Designing a minibinder for a ChsH2 OB-fold protein

The target is a bacterial ChsH2 C-terminal OB-fold domain-containing protein.

Target sequence: MSIQANYLGMPLSIDELDQENLAYFAHCARHDFQLQKCDDCGLLRYPPTTGCPWCASPRATWTPVEGRGEVHSYVEVHHAIQPAFKAHTPYMVLLVDLDTQKGQPSETEALRVVGNLTTPDGALAPPDLVRQIGIGTRVRMVFSDVADALSLPQWTIDGAALQPTRPWRYPQE

Starting binder sequence: MSEEEYVVLIIEYEDEDGDILEAIVAARSLESLREALRSSLEYIMNKDDAEKILKENYKKFIEKR

Predicted complex (target, then binder):
Amino acid sequence: MSIQANYLGMPLSIDELDQENLAYFAHCARHDFQLQKCDDCGLLRYPPTTGCPWCASPRATWTPVEGRGEVHSYVEVHHAIQPAFKAHTPYMVLLVDLDTQKGQPSETEALRVVGNLTTPDGALAPPDLVRQIGIGTRVRMVFSDVADALSLPQWTIDGAALQPTRPWRYPQE
Amino acid sequence: MSEEEYVVLIIEYEDEDGDILEAIVAARSLESLREALRSSLEYIMNKDDAEKILKENYKKFIEKR
Repeated sequence: MSIQANYLGMPLSIDELDQENLAYFAHCARHDFQLQKCDDCGLLRYPPTTGCPWCASPRATWTPVEGRGEVHSYVEVHHAIQPAFKAHTPYMVLLVDLDTQKGQPSETEALRVVGNLTTPDGALAPPDLVRQIGIGTRVRMVFSDVADALSLPQWTIDGAALQPTRPWRYPQE
Repeated sequence: MSEEEYVVLIIEYEDEDGDILEAIVAARSLESLREALRSSLEYIMNKDDAEKILKENYKKFIEKR
């Protein structure tokens, strides 16, 4: 009952005892983004957990969430240790500030979801797409299908959104 | 409206096999940088390596806007 997959040569697995992650990724396998909403305090949370981090409630309801937001921070990897990514540099990992529940319960605890930058098809973004991304870039969730039972939520440029004039990028050469 | 300050961290980390991670982390604040490191490094590497990077020397580049 554990899930086993391979992403770009990197082995991935979800433990059969990790019921919250299994549930989360069961939705992702249908390309459906859902988060736990606490039945007591009403806050959505990520990543999946057995209890609410704010009120300790053991009860939550899986709730559809719009996979849209803005880049809050990014990691641009120029040399990778992971063998799977060595041929794909530079690539990006994004931390995305979701439009849903923005700034709640506080700025430091706001709802944020990590993922790779991809093309709209869910393939890892090439360098010329990477160069377009900065803090504030509007993104939307897509899914990389890596096994029958595993799809990874990832981020691509939201082509329908009004983009900032100058998303912030670190200074280069 | 106050002027935003962006924080940049340059990561240069060598693992035990001599492979090198080179990455740039960009965030809106030092607090957001910490969140980005924890979320992103563990996403692309194991926890032990991520903890080593947090303890070792970093080059920092801070830019104001």

Every structure here is computed, and every outcome is inferred from those models, with nothing measured.

1. What does S39M, in the binder's first helix, do to the starting design? The predicted effect is neutral. Serine touches the target's Leu95, and the longer methionine also reaches the target's Tyr46 and Val114. A greasy side chain suits such neighbours, but the wider contact brings no evident gain, and the starting design remains the incumbent.

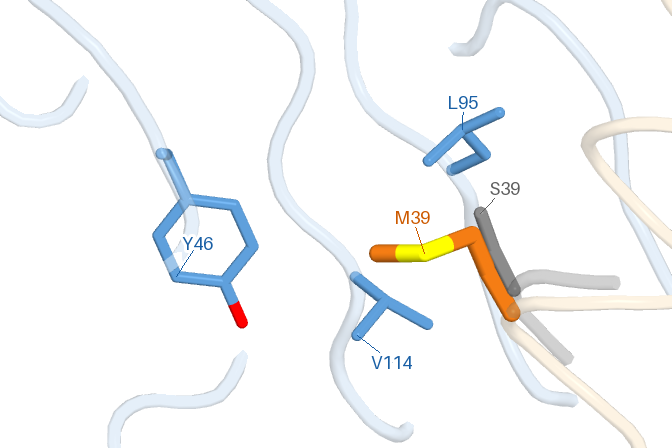
S39M with the target's Tyr46, Leu95 and Val114; in the close-ups the old side chain is gray, the new one orange and target residues blue. Here and below, any dashes link polar atoms that lie close in one sampled model; the description keeps to bonds found in a majority of the models.

2. How does I44E, further along that helix, fare? Its predicted effect is strongly positive. Isoleucine lies against the target's Val77 and Tyr91. Glutamate instead meets the target's Ala80 and Gln82, and hydrogen-bonds to Tyr91 and the backbone of Ile81 and Gln82. A carboxylate is a good partner for backbone NH groups, so it probably anchors the helix to this target loop. Although the binder's Tyr43 loses the target's Val93 and Val114, this variant becomes the incumbent.

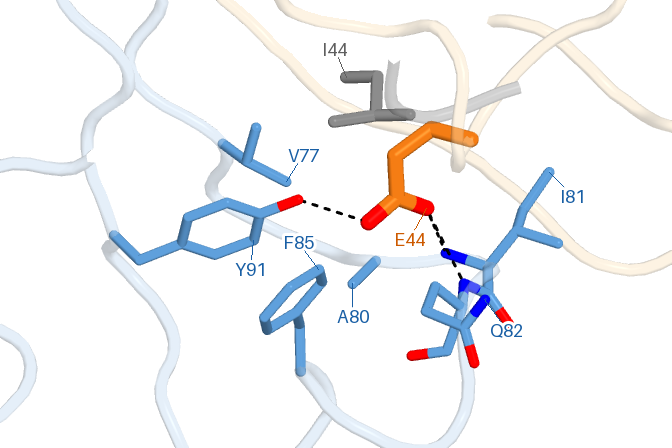
I44E, with the old binder laid onto the new pose, near the target's Val77, Ala80, Ile81, Gln82, Phe85 and Tyr91.

3. What follows from I20A, L21A and I24V in the binder's second strand? The predicted effect is strongly negative. Ala20 loses a backbone hydrogen bond to the target's His79, while Ala21 still touches the target's Ile81. Val24 keeps the backbone pairing with the target's Glu76 and the contact with Tyr170, but misses Gln172. Shrinking these side chains may leave the strand poorly supported, though no single swap can be blamed. The incumbent stays.

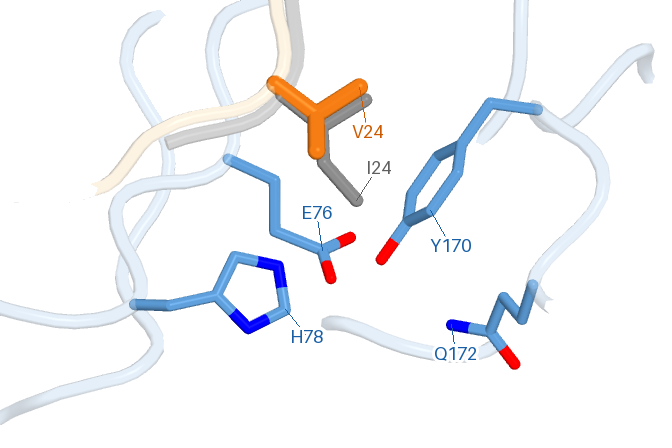
I24V beside the target's Glu76, His78, Tyr170 and Gln172.

4. What about D19E and A23M in that strand, with Y43Q in the helix? Together they have a positive predicted effect. Glu19, like the aspartate, touches the target's Ile81 and forms a salt bridge with Lys86. Met23 adds the target's Val75 to alanine's contact with Val77, plausibly filling out a hydrophobic patch. Gln43 trades tyrosine's contacts with the target's Met10 and Gln82 for one with Phe85 and a hydrogen bond to Asn116. The credit cannot be divided, and all three swaps pass into the new incumbent.

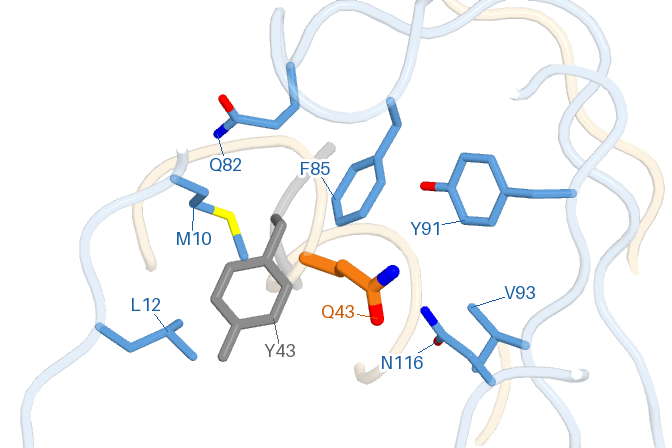
Y43Q among the target's Met10, Leu12, Gln82, Phe85, Tyr91, Val93 and Asn116.

5. Does I20V, in the second strand, matter? The predicted effect is negligible. Isoleucine rests against the target's His79, whereas valine only grazes His79, Ala80 and Ile81. Valine is also branched and suits a strand, and the lost carbon seems to contribute little. The incumbent is kept.

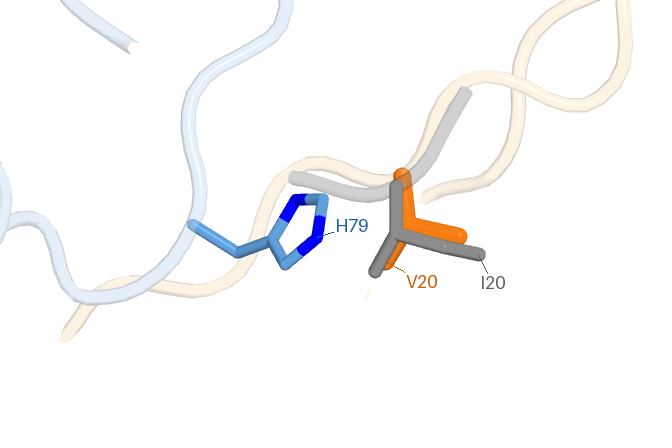
I20V next to the target's His79.

6. How does the helix respond to S40K? This variant's predicted effect is sharply negative. Serine sits against the target's Val75 and Val93, and lysine leaves them to hydrogen-bond with the target's Tyr91. The binder's Ser32 also loses its hydrogen bonds to the target's His72 and Ser73, and the binder's Gln43 parts from the target's Phe85. A long side chain probably cannot fit here without shifting the helix. Ser40 stays.

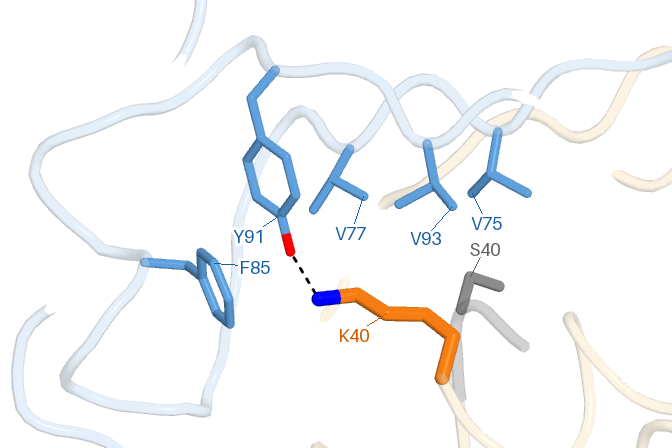
S40K with the target's Val75, Val77, Phe85, Tyr91 and Val93.

7. What comes of L21N and A26S in the second strand, plus S39V in the helix? The predicted effect is heavily negative. Asn21 still touches the target's Ile81 and adds His79, Ser26 keeps the backbone pairing with the target's Tyr74, and Val39 firms up a faint contact with the target's Val114. The binder's Glu19 loses the target's Ile81 and Lys86, the latter now pairing with the binder's Asp15. Polar side chains may suit these hydrophobic neighbours poorly, but the cause is not isolated. The incumbent holds.

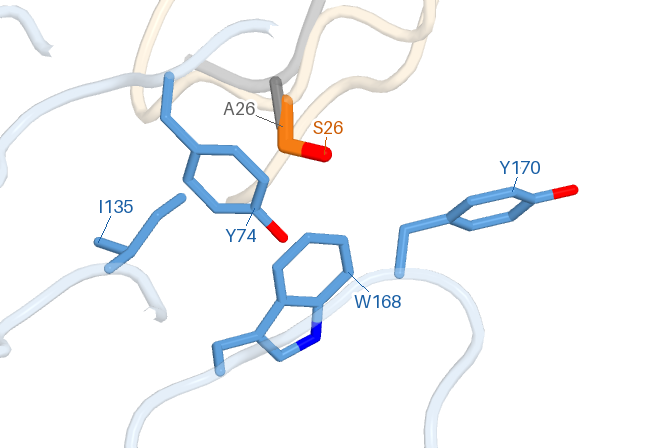
A26S near the target's Tyr74, Ile135, Trp168 and Tyr170.

8. What does E19N do in the second strand? Its predicted effect is neutral. Glutamate touches the target's Ile81 and forms a salt bridge with Lys86, while uncharged asparagine offers only a hydrogen bond to Lys86. The charge pair therefore looks dispensable, as exposed ones often are. Glu19 is retained.

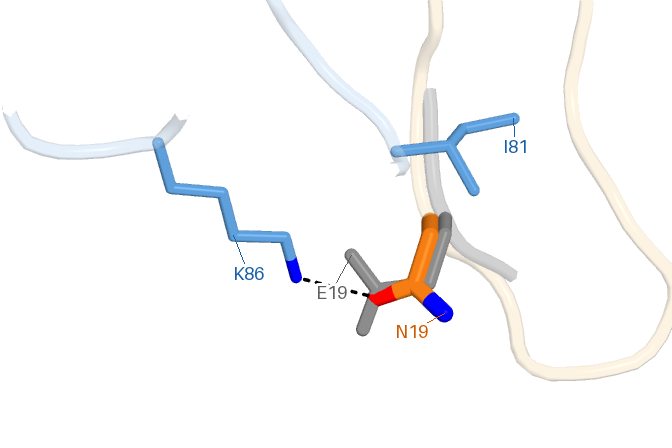
E19N with the target's Ile81 and Lys86.

9. And S32T, early in the helix? The predicted effect is again about nil. Serine hydrogen-bonds to the target's His72 and Ser73. Threonine keeps the bond to Ser73 and leans on the target's His72 and Arg112, apparently an even trade. The incumbent is unchanged.

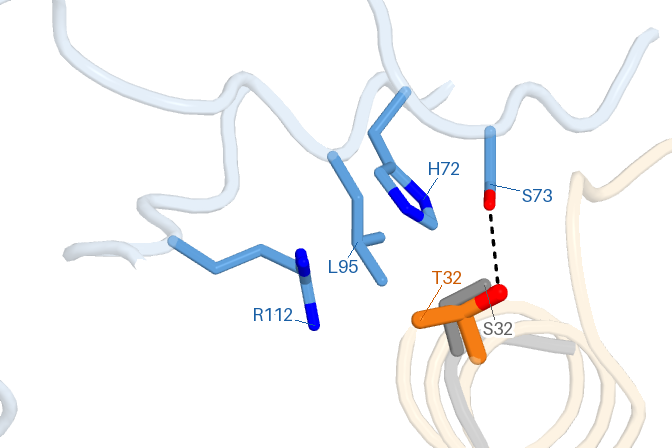
S32T among the target's His72, Ser73, Leu95 and Arg112.

10. How does E3A, near the binder's N-terminus, turn out? It has no appreciable predicted effect. Neither glutamate nor alanine makes a lasting contact with the target from this loop, which probably explains why the charge is not missed. The swap is not kept.

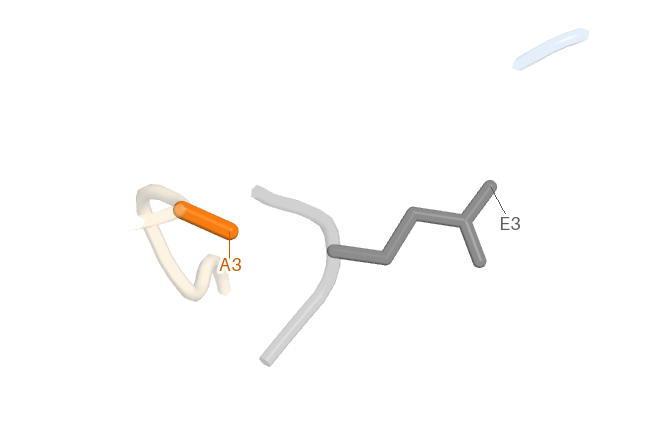
E3A, with the old binder laid onto the new pose and no target residue near enough to draw.

11. What happens when the helix takes S32E, E35D and L37A? Overall, the predicted effect is neutral. Glu32 keeps a hydrogen bond to the target's His72, drops the one to Ser73 and forms a salt bridge with Arg112. Asp35, like the glutamate, just brushes the target's Leu95, and Ala37 skims the target's Val75 where leucine had no regular partner. The binder's Asp15 and Glu19 lose the target's Ile81, so gains and losses may cancel. The incumbent stands.

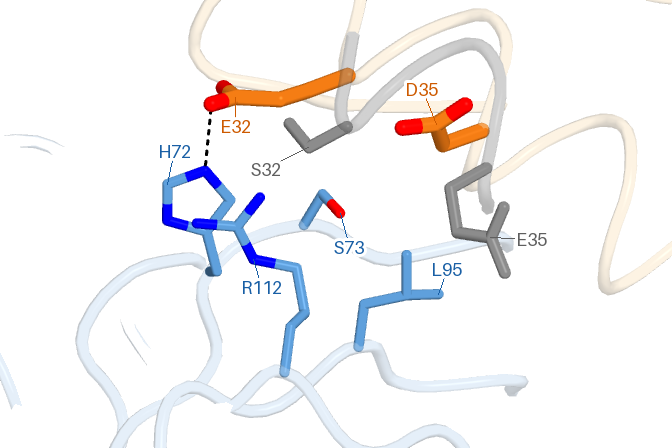
S32E and E35D with the target's His72, Ser73, Leu95 and Arg112.

12. What does the charge reversal E22R do in the second strand? The predicted effect is negligible. Both residues lie against the target's His79 and pair through the backbone with His78 and His79. Main-chain bonds need no particular side chain, which likely explains the tolerance. Glu22 stays.

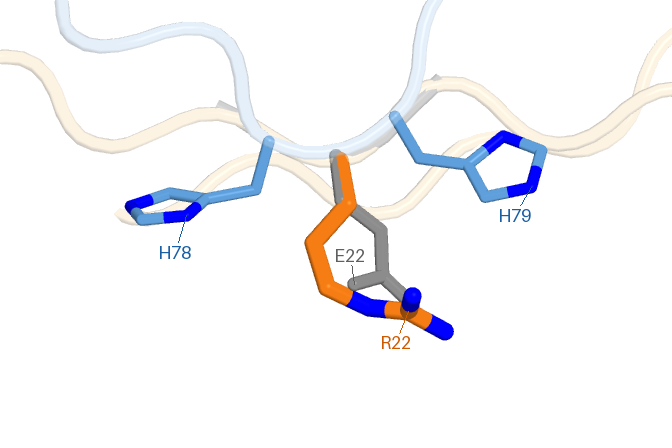
E22R beside the target's His78 and His79.

13. How does S40L fare in the helix? Here the predicted effect is strongly negative. Leucine touches the target's Val75 and Val93 just as serine does, but the binder's Ser32, Ile10 and Ile24 lose their hydrogen bond or contact with the target's His72, Tyr170 and Gln172, respectively. Since both charged lysine and hydrophobic leucine do badly, size is the likely problem. The incumbent keeps its serine.

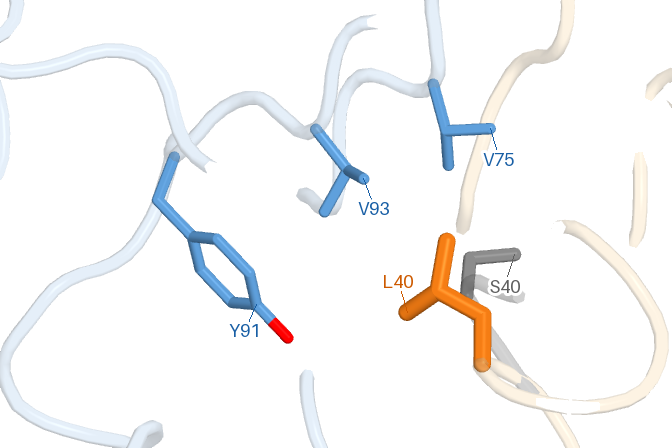
S40L against the target's Val75, Tyr91 and Val93.

14. What about Q43L, one turn along? Neutral describes its predicted effect. Leucine preserves glutamine's contact with the target's Phe85 but cannot hydrogen-bond to the target's Asn116. That bond seems unnecessary when a similarly sized side chain covers the ring. Gln43 remains.

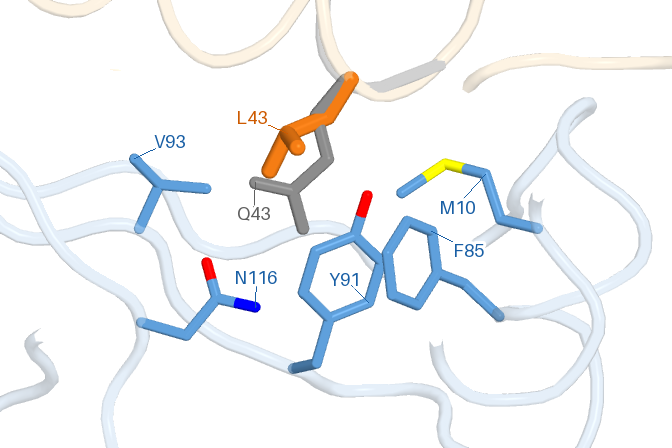
Q43L among the target's Met10, Phe85, Tyr91, Val93 and Asn116.

15. What results from E3N and S29T in loops, with E35R in the helix? The predicted effect is close to zero. Asn3 stays clear of the target, and Thr29 turns serine's glancing contact with the target's His72 into a firmer one. Arg35 settles onto the target's Leu95, which glutamate only skims, and hydrogen-bonds to the backbone of the target's Arg112. The contacts do not explain why these additions bring no gain. The incumbent carries on.

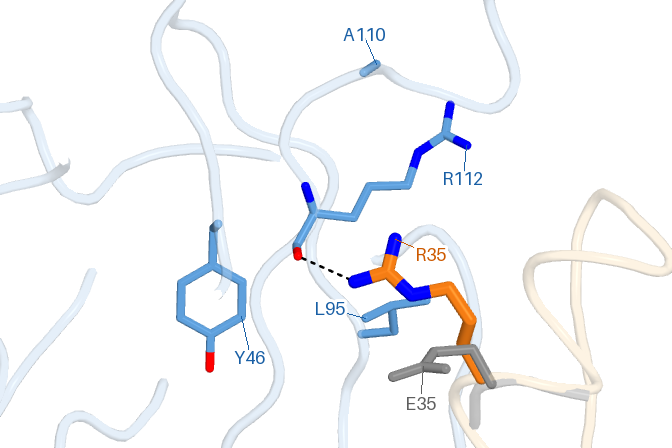
E35R with the target's Tyr46, Leu95, Ala110 and Arg112.

16. How do I10W and L21Y in the strands combine with Q43S in the helix? Their predicted effect is strongly negative. Trp10 keeps isoleucine's contact with the target's Tyr170, and Tyr21 adds the target's Ala80 to Ile81. Ser43 loses the hydrogen bond to the target's Asn116 and only grazes Phe85. Leucine does without that bond too, so a gap beside Phe85 or crowding by the new rings is more plausible, though neither is isolated. None of the swaps is kept.

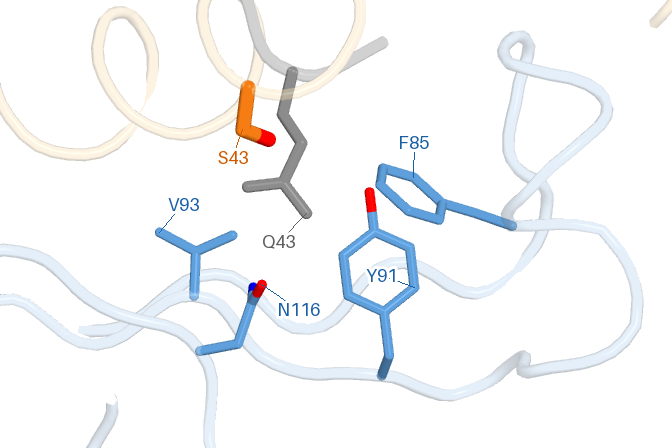
Q43S near the target's Phe85, Tyr91, Val93 and Asn116.

17. What do S2N at the N-terminus and E19Y and E22F in the second strand do? The predicted effect is neutral. Asn2, like the serine, has no lasting target partner. Tyr19 keeps the target's Ile81 but gives up the salt bridge to Lys86. Phe22 retains the backbone pairing and rests on the target's His78 as well as His79. Neither strand position appears to need its acid, and the incumbent stays.

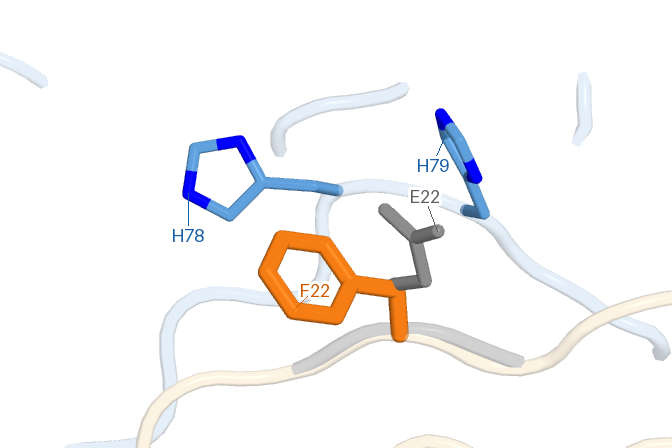
E22F alongside the target's His78 and His79.

18. What about Y6H in the opening loop, with Y13W and D15L in the first strand? This variant has little predicted effect either way. His6 takes over tyrosine's contacts with the target's Ile135 and Trp168, so a smaller ring seems adequate. Trp13 loses the target's Ile81, as do the binder's Glu19 and Leu21. Leu15 keeps aspartate's contact with it and the binder's Glu44 gains one, perhaps compensating. The incumbent is retained.

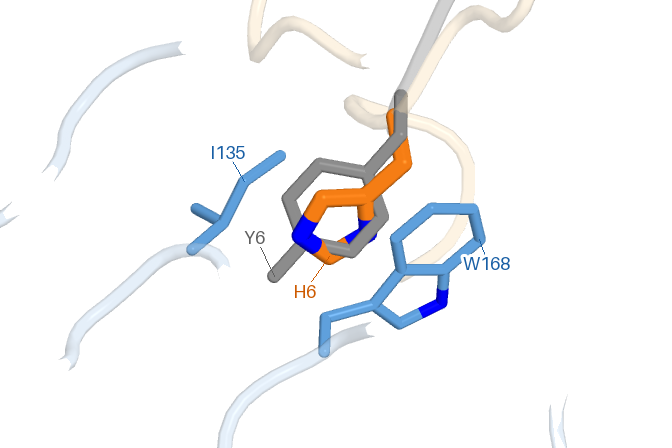
Y6H with the target's Ile135 and Trp168.

19. How does S39T fare in the helix? Its predicted effect is neutral. Serine lightly brushes the target's Val93 and Val114, and threonine sits more firmly on Val114 while the binder's Ser40 loses the target's Val93. As with methionine, extra contact here seems to earn nothing, and the incumbent stays.

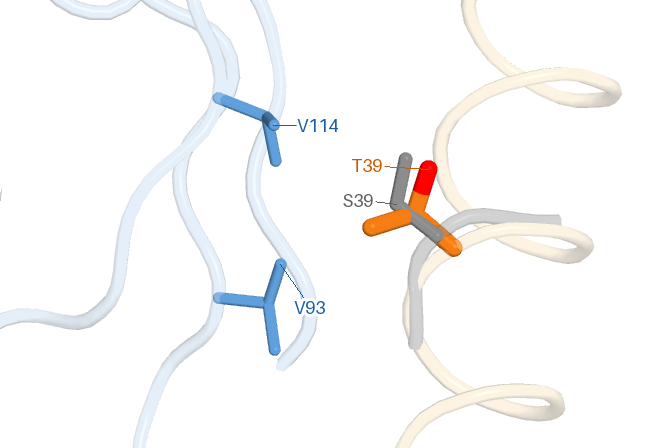
S39T beside the target's Val93 and Val114.

The best design overall is variant 4, which carries D19E, A23M, Y43Q and I44E. Its predicted effect relative to the start is strongly positive, and its interface is modelled with confidence.

Final binder sequence: MSEEEYVVLIIEYEDEDGEILEMIVAARSLESLREALRSSLEQEMNKDDAEKILKENYKKFIEKR

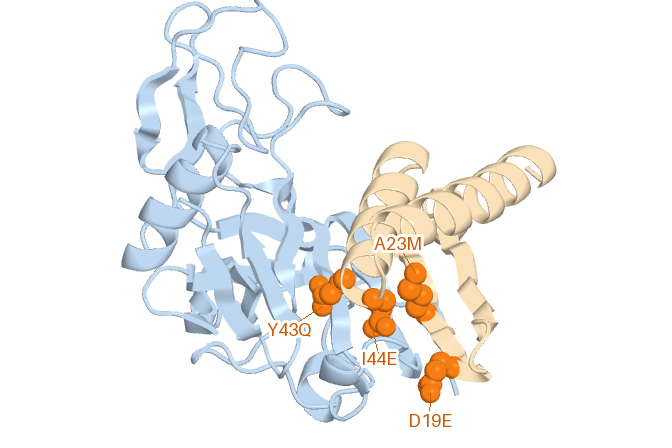
The whole final complex, with the target pale blue, the binder pale orange and side chains that differ from the start as orange spheres.

The predictions favor a binder that pairs its second strand, through residues 22, 24 and 26, with the backbone of the target's Tyr74, Glu76, His78 and His79, and lays a helix alongside. The clearest preferences are in that helix: glutamate at 44, hydrogen-bonding to the target's Tyr91 and the Ile81–Gln82 backbone, and a small residue such as serine at 40, against the target's Val75 and Val93. A medium-sized glutamine or leucine at 43 covers the target's Phe85. Methionine at 23 over the target's Val75 and Val77 belongs to the favored design, though it is never tested alone.

The models tolerate varied side chains at binder positions 19, 22, 32 and 39, and added contacts or salt bridges there bring no clear reward. They chiefly warn against bulk at 40. More tentatively, they favor keeping the binder's Leu21 beside the target's Ile81, along with the binder's Ile10, Ile24 and Ala26, and avoiding serine at 43, since those changes appear only in combined variants with strongly negative predicted effects.